# Substitutions in a nanobody designed against an HD domain-containing protein

The target is an HD domain-containing protein from a marine sediment metagenome.

Target sequence: MKKNVKELENLIKKVKEYNPNVDHQIITKAFNLAREKHDGQLRESGDPFISHPLGVANIVADLKLDTTSIVCSILHDIIEDTDISLSYVEKEFGKIAAIIVDGLTKINKISFETVEEEQAENLRKMMIAMSEDIRIILIKLSDRLHNMRTLSALSLERQKIKAKETIDIFIPLAHRLGISQVQRELEEKSRKMLLR

Starting nanobody, numbered sequentially like the target: QVQLVESGGGLVQSGDSLRLSCTASGRTFSIDAMGWYRQAPGKRRELVADISTRGTTNYADSVKGRFTISRDNTKDTVYLQMNSLKPEDTAVYYCNAERRHNGLAYWGKGTQVTVSS

A model of the two together, with the target as the first chain:
């Protein structure tokens, strides 16, 4: 708990560097909700699950995205992995945040471990789900990058599956959007995994 | 949340077979891989086998040819058929599932498998 509070403080400091007028209170509100609702949840590594939303938020901050993007990155798994409803997110964080979190939840339901003839349809579904707001895809790419940074706890076969999905789906999206820093790291992590 | 419940463990003799099952319940959407790990006393938990939603399997070298993992997606249930059991297969066997997109891990409470010589 104390480690995660320091991580939040560091996140807010990072955001203030490019957005001095950031509403740090809404970020803290999102963090406190996520910490409470993800309490007792673990990543495959055994780390407290809250480390994932914070990790994604840090990548989103590295892209210098707005406060709404930071809030939604913290909340991005809250609908599917907790008892929080979309209407609660809308009430507490506003309609735009609810749209973004909803879009992320819809993308998460798409399976990318599929035969090649299904991959184009899955990409289409993903593009439709994110069409409401560009921040949806930006947060999803940041989410994928955090997952690629934290693969080592998974079995080797699961790591290869995620690397192939990253190469086939997420690297091309990062390229089309011109997000070179995310694209380069995704390529590096995926290539290393598949060469093993 | 997702809950995993194992069954099928027990005490058997070397050379016997057992079949484990694990049923997932709750919000099971986007659970992709399910599988089995085992932990003997004083040892680290190790992968035994896993299986994706599409049926792609993976086995530890120590169990290849003896164990078969299968999955019934309509019941959210994974099975481990364990043939030609050896005393070194003695362990607590844990069902595991991972949420595909974020690494959220689910673990069962485990079922004891004991193989006497």
């Amino acid at each position: 708990m104390k480690k995660n509070v320091k991580e939040l403080e560091n996140l807010i400091k990072k955001v203030k560097e490019y957005n001095p007028n950031v509403d740090h209170q809404i970020i803290t509100k999102a963090f406190n909700l996520a910490r409470e609702k993800h309490d007792g949840q673990l990543r495959e590594s055994g780390d407290p699950f809250i480390s994932h939303p914070l990790g994604v938020a840090n990548i989103v901050a590295d892209l210098k995205l707005d406060t709404t993007s930071i809030v939604c990155s913290i909340l991005h798994d809250i609908i599917e992995d907790t008892d929080i409803s979309l209407s609660y997110v809308e009430k507490e964080f506003g309609k735009i945040a609810a749209i973004i979190v909803d879009g992320l939840t819809k993308i998460n339901k798409i399976s990318f471990e599929t035969v090649e003839e299904e991959q184009a349809e899955n990409l289409r579904k993903m593009m439709i789900a994110m069409s409401e707001d560009i921040r949806i895809i930006l947060i999803k790419l940041s989410d994928r990058l955090h997952n690629m940074r934290t693969l080592s706890a998974l079995s080797l076969e699961r790591q290869k599956i995620k690397a192939k999905e990253t190469i086939d789906i997420f690297i091309p999206l990062a390229h089309r959007l011109g997000i070179s820093q995310v694209q380069r790291e995704l390529e590096e992590k995926s290539r290393k995994m598949l060469l093993r | 949340q997702v809950q995993l419940v194992e069954s099928g463990g027990g005490l058997v003799q070397s050379g016997d077979s057992l079949r484990l099952s694990c049923t997932a319940s709750g919000r099971t959407f986007s659970i992709d891989a399910m599988g089995w790990y085992r932990q003997a006393p004083g040892k680290r938990r190790e992968l035994v086998a896993d299986i994706s939603t599409r049926g792609t399997t993976n086995y530890a070298d120590s169990v290849k040819g003896r164990f078969t993992i299968s999955r019934d997606n309509t019941k959210d249930t994974v099975y481990l058929q364990m043939n030609s059991l050896k005393p070194e297969d003695t362990a607590v066997y844990y069902c595991n599932a991972e949420r595909r997109h974020n690494g959220l891990a689910y673990w069962g409470k485990g079922t004891q498998v004991t193989v006497s010589s």

All structures and outcomes here are computed from models of the binding interface, not measured.

## T56H, N58V and G103F

The first mutant combines T to H at position 56, N to V at position 58 and G to F at position 103, and it ranks better than the start. In CDR3, F103 keeps the glycine's backbone hydrogen bond to target E44 and adds packing against target R43, N147, L151, L154 and K162. The CDR2 substitutions change little beside target E157. Filling a partly nonpolar site is the likeliest benefit, although F103 is not tested alone. All three carry forward as the running best.

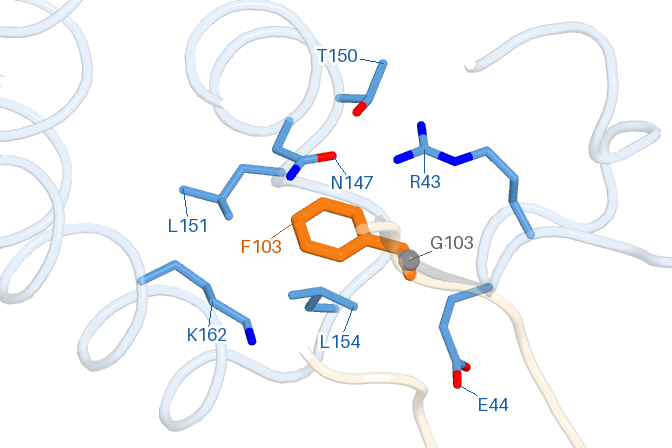
G to F at position 103, with the old residue gray, the new side chain orange and target residues, including R43, L151 and L154, blue. Only one of the repeated predictions is pictured each time, with dashes for its possible hydrogen bonds; only those that persist from model to model count as bonds in the text.

## M34E, N96R and Y106K

With M to E at position 34, N to R at position 96 and Y to K at position 106, predicted binding is greatly reduced. Binder N96 hydrogen-bonds to both target E44 and R158, whereas arginine pairs only with E44 and may be repelled by R158. The other two positions lose marginal contacts.

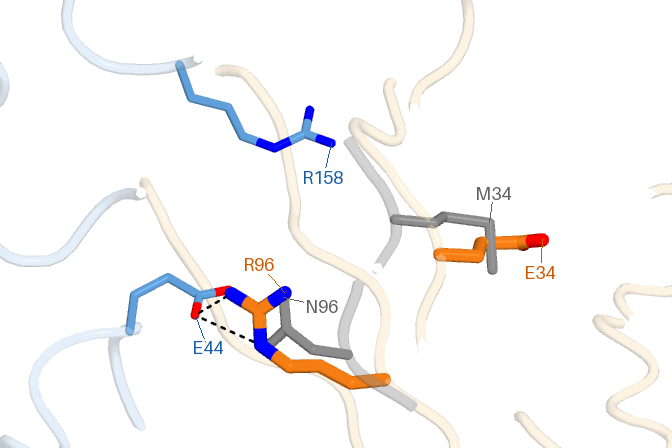
N to R at position 96 and M to E at position 34, with target E44 and R158.

## S52I, N102W and A105R

A mutant carrying S to I at position 52, N to W at position 102 and A to R at position 105 scores far below the running best. No reliable placement of the binder emerges, so its contacts are unknown. Tryptophan may be too large to replace an asparagine held among target F49, H52, D77 and D81.

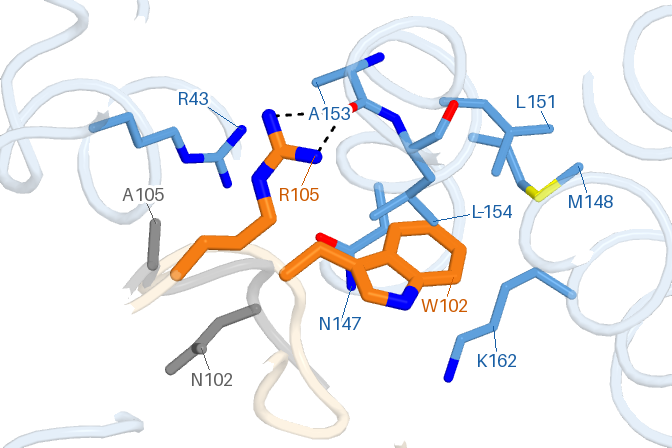
N to W at position 102 and A to R at position 105, with target residues including R43, N147 and L151.

## L104P

On its own, L to P at position 104 ranks far worse. The CDR3 leucine rests against target Q41, F49 and D81, while proline reaches only F49. Nearby, binder H101 loses hydrogen bonds to target D77 and N108, suggesting that proline distorts the loop as well as removing packing.

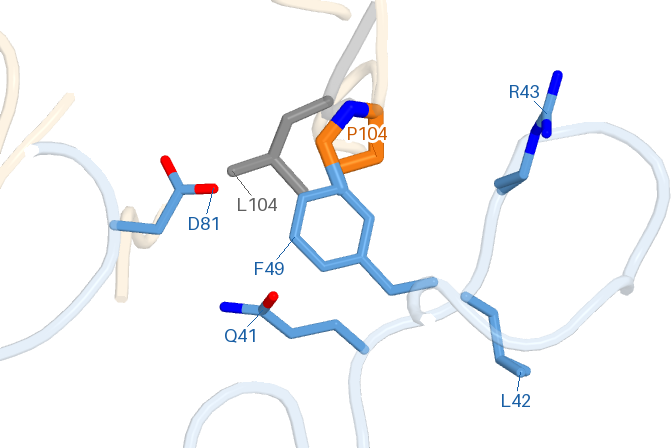
L to P at position 104, with target Q41, F49 and D81.

## R100L

Changing R to L at position 100 improves predicted binding. The backbone hydrogen bond to target K162 survives, while packing against target S111 and several CDR1 contacts disappear, so the contacts do not explain the gain. Removing a positive charge near K162 may help. This mutant becomes the running best.

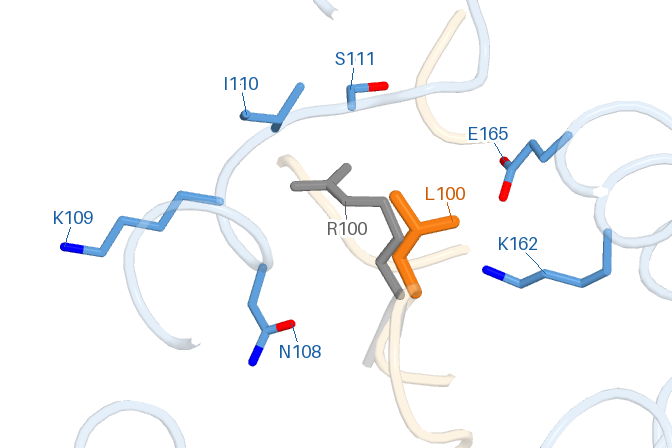
R to L at position 100, with target residues including S111 and K162.

## L104V

The substitution L to V at position 104 is computed to be strongly unfavorable. Like proline, valine retains target F49 but loses Q41 and D81. Because valine lacks proline's backbone constraint, the shared problem is probably insufficient side-chain reach.

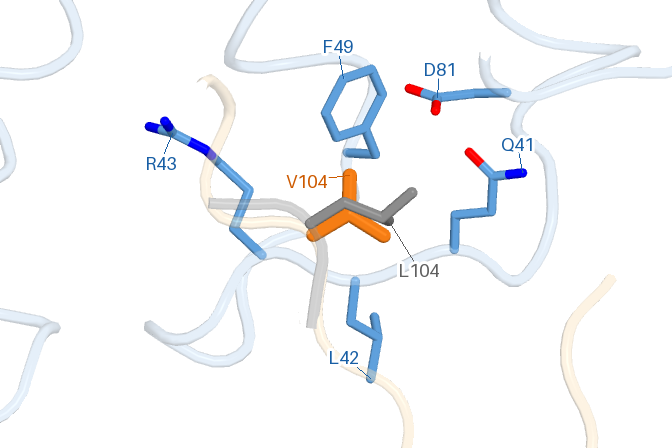
L to V at position 104, with target Q41, F49 and D81.

## E98L

Predicted binding is essentially unchanged by E to L at position 98. This CDR3 residue gives up a salt bridge and packing with target R158 but still lies against target E44 and L154. Removing a negative charge beside E44 may offset the loss. The running best keeps glutamate.

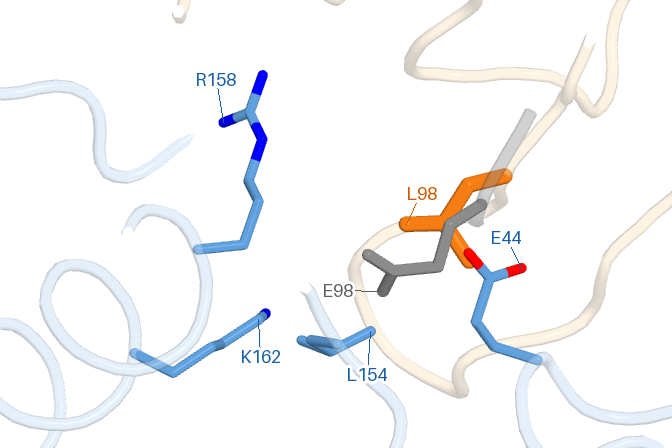
E to L at position 98, with target E44, L154 and R158.

## S52Y, R54N and Y106L

Together, S to Y at position 52, R to N at position 54 and Y to L at position 106 rank worse. CDR2 loses the hydrogen bond from S52 to target E113 and the salt bridge from R54 to target E118. The new tyrosine's packing against target R158 and I161 apparently does not compensate. Position 106 has little contact to lose.

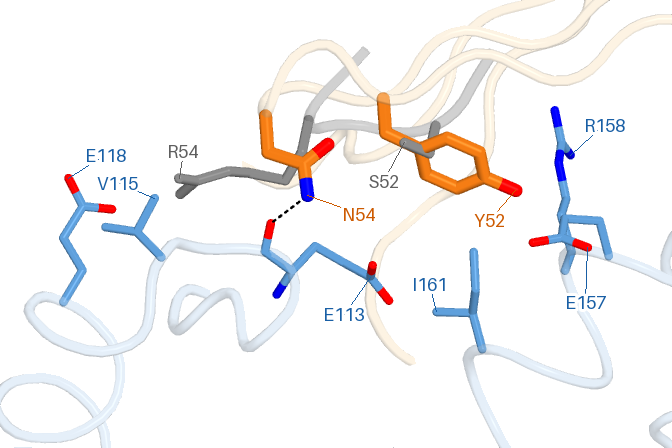
S to Y at position 52 and R to N at position 54, with target E113, E118, R158 and I161.

## T53V, R54E and N102D

The combination of T to V at position 53, R to E at position 54 and N to D at position 102 scores below the running best. Position 53 loses its hydrogen bonds to target E113. Binder E54 now sits near that glutamate, and binder D102 near target D77 and D81, so charge repulsion plausibly replaces attraction at both sites.

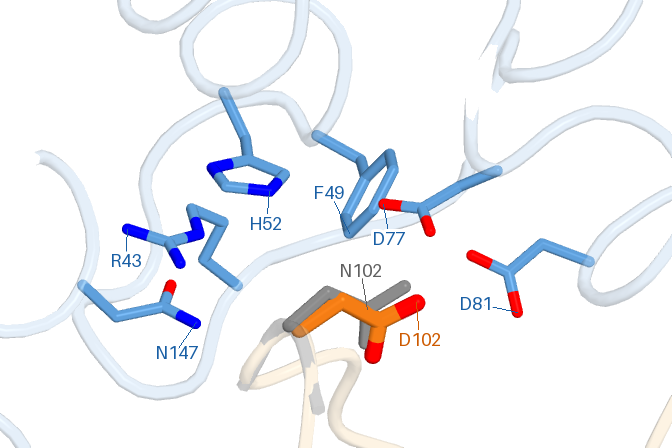
N to D at position 102, with target F49, D77 and D81.

## D50Y, N96K and L100F

Predicted binding is reduced by D to Y at position 50, N to K at position 96 and L to F at position 100. Binder F100 gains packing against target E113 and R158, and binder K96 forms a salt bridge with target E44. However, R158 loses its salt bridge to binder D50 and its hydrogen bond to binder N96, which may outweigh those gains.

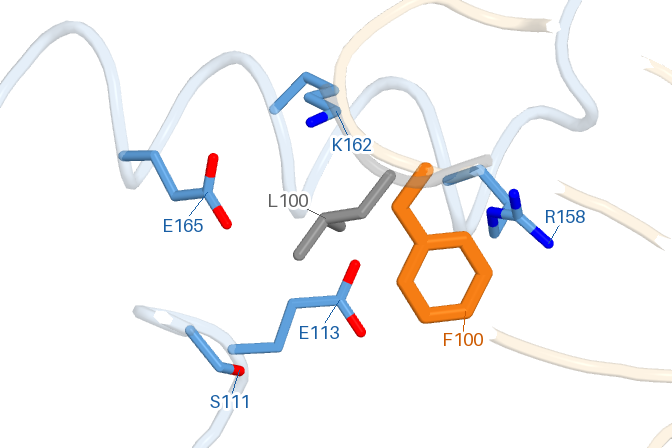
L to F at position 100, with target E113, R158 and K162.

## G35S, F103D and A105M

Introducing G to S at position 35, F to D at position 103 and A to M at position 105 gives a mutant that ranks far worse. Its position on the target is too uncertain to assign contacts. A short, charged aspartate is presumably a poor replacement for the ring that covers target L151 and L154, though the other substitutions may contribute.

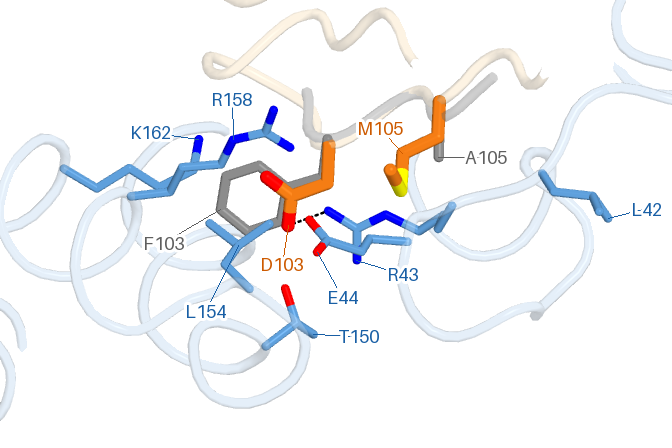
F to D at position 103 and A to M at position 105, with target R43, E44 and L154.

## R54V, H101N and N102E

The set of R to V at position 54, H to N at position 101 and N to E at position 102 is computed to be highly unfavorable. The binder shifts, and its salt bridge to target E118 is lost. Binder N101 trades a hydrogen bond to target D77 for bonds to the backbone around target N108. Binder E102 hydrogen-bonds to target H52 but brings a negative charge close to target D77 and D143, probably at a cost.

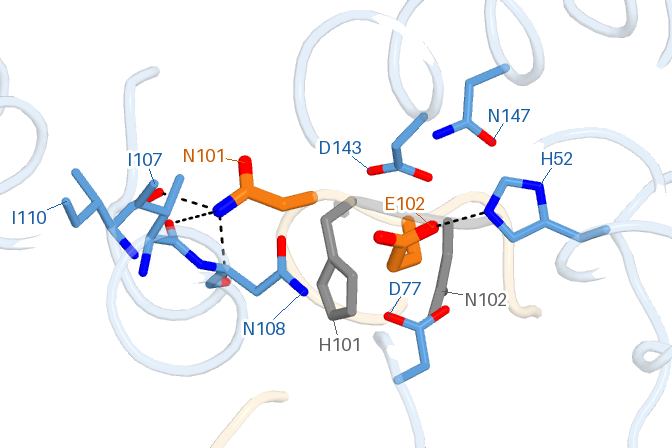
H to N at position 101 and N to E at position 102, with target H52, D77, N108 and D143.

## A33R, V58I and H101Q

With A to R at position 33, V to I at position 58 and H to Q at position 101, the design ranks worse. In CDR1, R33 gains a salt bridge to target E113 but approaches the positive target R158. Binder Q101 lacks the histidine's hydrogen bond to target D77 and its packing against target E80. Either change could explain the decline, while binder I58 packs much as valine does.

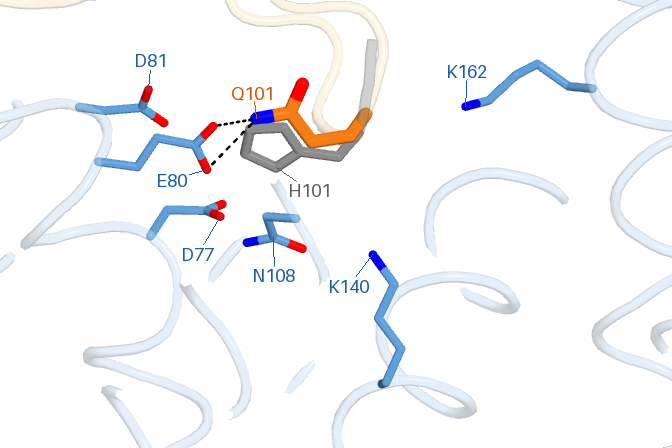
H to Q at position 101, with target D77, E80 and N108.

## A33S, R54K and N96S

Predicted binding is sharply reduced by A to S at position 33, R to K at position 54 and N to S at position 96. Binder S33 only grazes target R158, and binder S96 seems too short to hydrogen-bond to target E44 or R158. Lysine at 54 keeps the charge but loses the salt bridge to target E118, suggesting that arginine's reach or shape matters.

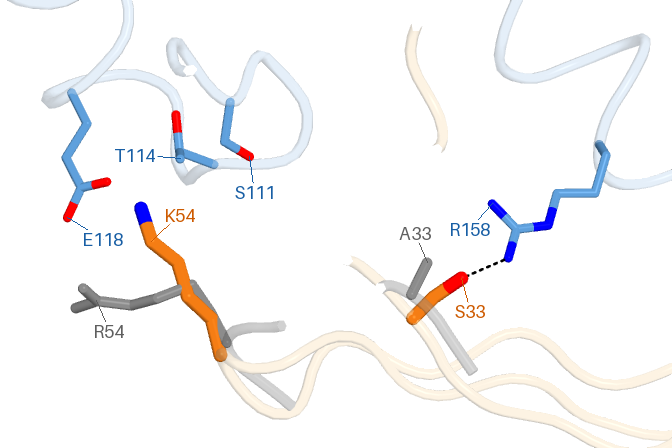
R to K at position 54 and A to S at position 33, with the old binder laid onto the new pose and target S111, T114, E118 and R158.

## S52T, E98L and R99N

A mutant carrying S to T at position 52, E to L at position 98 and R to N at position 99 scores above the running best. Binder N99 replaces salt bridges to target E80 and D81 with a hydrogen bond to E80, and binder T52 loses the bond to target E113. Meanwhile CDR1 gains packing, with R27 against target D83 and F29 against target D81 and T82, perhaps because the smaller N99 makes room. Binder L98 again contacts target E44 and L154. Since it is neutral alone, the gain probably requires at least one of the other substitutions. All three carry forward.

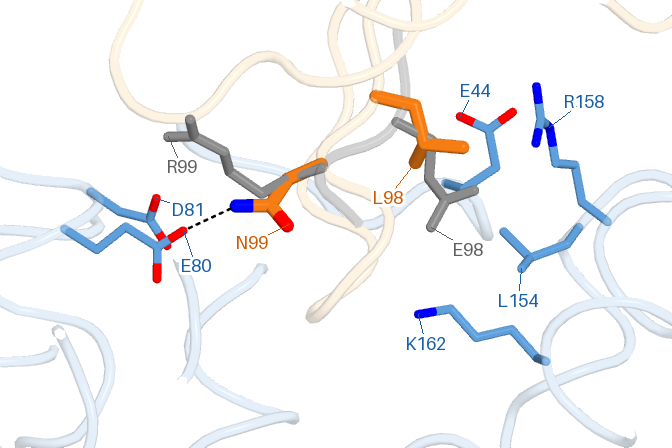
E to L at position 98 and R to N at position 99, with target E44, E80, D81 and L154.

## N102I

The single substitution N to I at position 102 ranks far worse. Isoleucine keeps the backbone hydrogen bond to target R43 and fits against target F49, H52, D77 and D81, but its side chain cannot hydrogen-bond to the aspartates. Covering these acids without supplying a donor is the likely penalty.

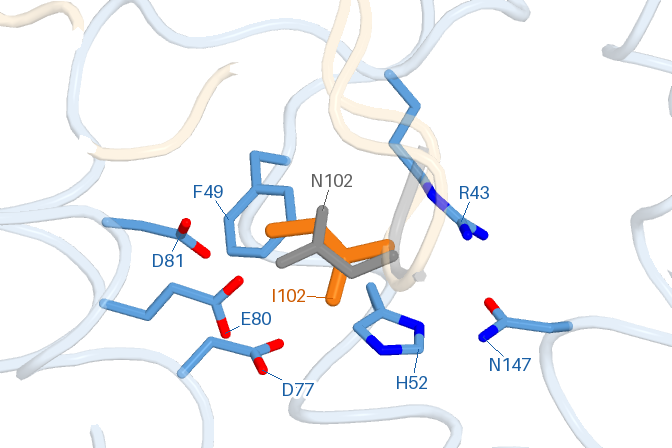
N to I at position 102, with target F49, H52, D77 and D81.

## S30N, R54Q and A105I

Combining S to N at position 30, R to Q at position 54 and A to I at position 105 is computed to be very unfavorable. In CDR1, N30 loses the serine's hydrogen bonds to the side chains of target E80 and D81. In CDR2, neutral Q54 cannot keep the salt bridge to target E118. Binder I105 adds packing against target L42 and R43, apparently too little to make up the difference.

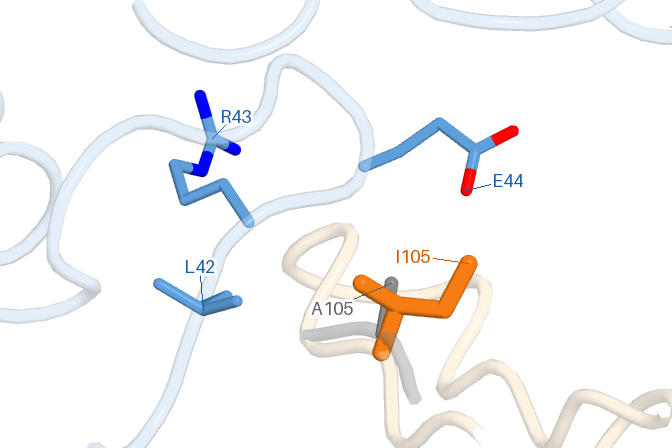
A to I at position 105, with target L42, R43 and E44.

## L100R

The reversion L to R at position 100 scores far below the running best. The backbone hydrogen bond to target K162 persists, but packing against target R158 is lost. The binder shifts, and CDR1 exchanges its packing along target D81, T82 and D83 for polar contacts. As in the earlier comparison at this position, arginine seems poorly suited to the neighborhood of target R158 and K162.

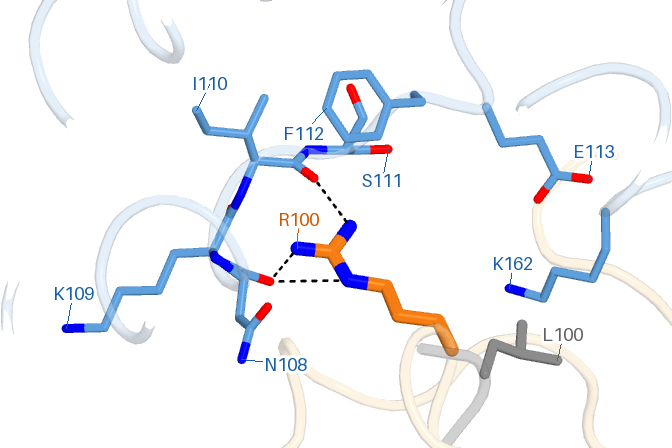
L to R at position 100, with target residues including S111, E113 and K162.

## The final design and the target's preferences

The best design overall is the mutant that introduces T52, L98 and N99 on top of H56, V58, L100 and F103. It ranks far better than the start, and its interface is predicted with confidence.

Final sequence: QVQLVESGGGLVQSGDSLRLSCTASGRTFSIDAMGWYRQAPGKRRELVADITTRGHTVYADSVKGRFTISRDNTKDTVYLQMNSLKPEDTAVYYCNALNLHNFLAYWGKGTQVTVSS

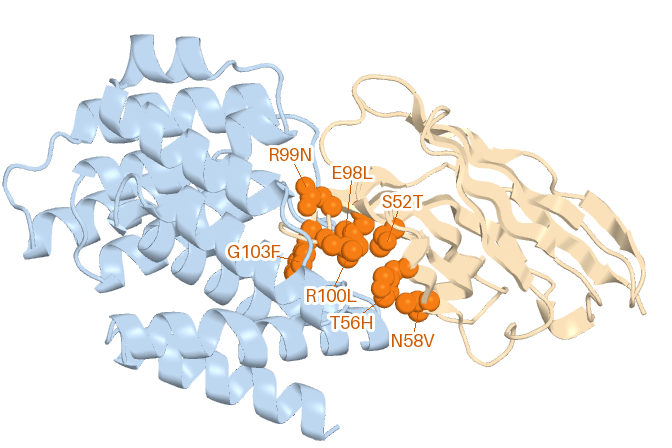
The final complex, with the target pale blue, the binder pale orange and side chains that differ from the start as orange spheres.

The predictions favor an interface carried by binder positions 100 to 104 in CDR3. Single substitutions give the firmest evidence: leucine over arginine at 100, asparagine at 102 to donate hydrogen bonds to target D77 and D81, and leucine at 104 to span target Q41, F49 and D81. Combined substitutions suggest histidine at 101, beside target E80 and N108, and a large nonpolar residue such as phenylalanine at 103, against target L151 and L154.

Around this core, and with less certainty, the predictions favor keeping polar partners for the target's charges: binder S30 for E80 and D81, binder D50 for R158, binder R54 for E118 and binder N96 for E44. Not every salt bridge is needed, since the best design does without those from positions 98 and 99.

The models disfavor shortening position 104, restoring arginine at 100 and replacing the amide at 102 with a nonpolar side chain. Acids at 54, 102 or 103 and long basic residues at 96 also appear best avoided, although these are tested only alongside other substitutions.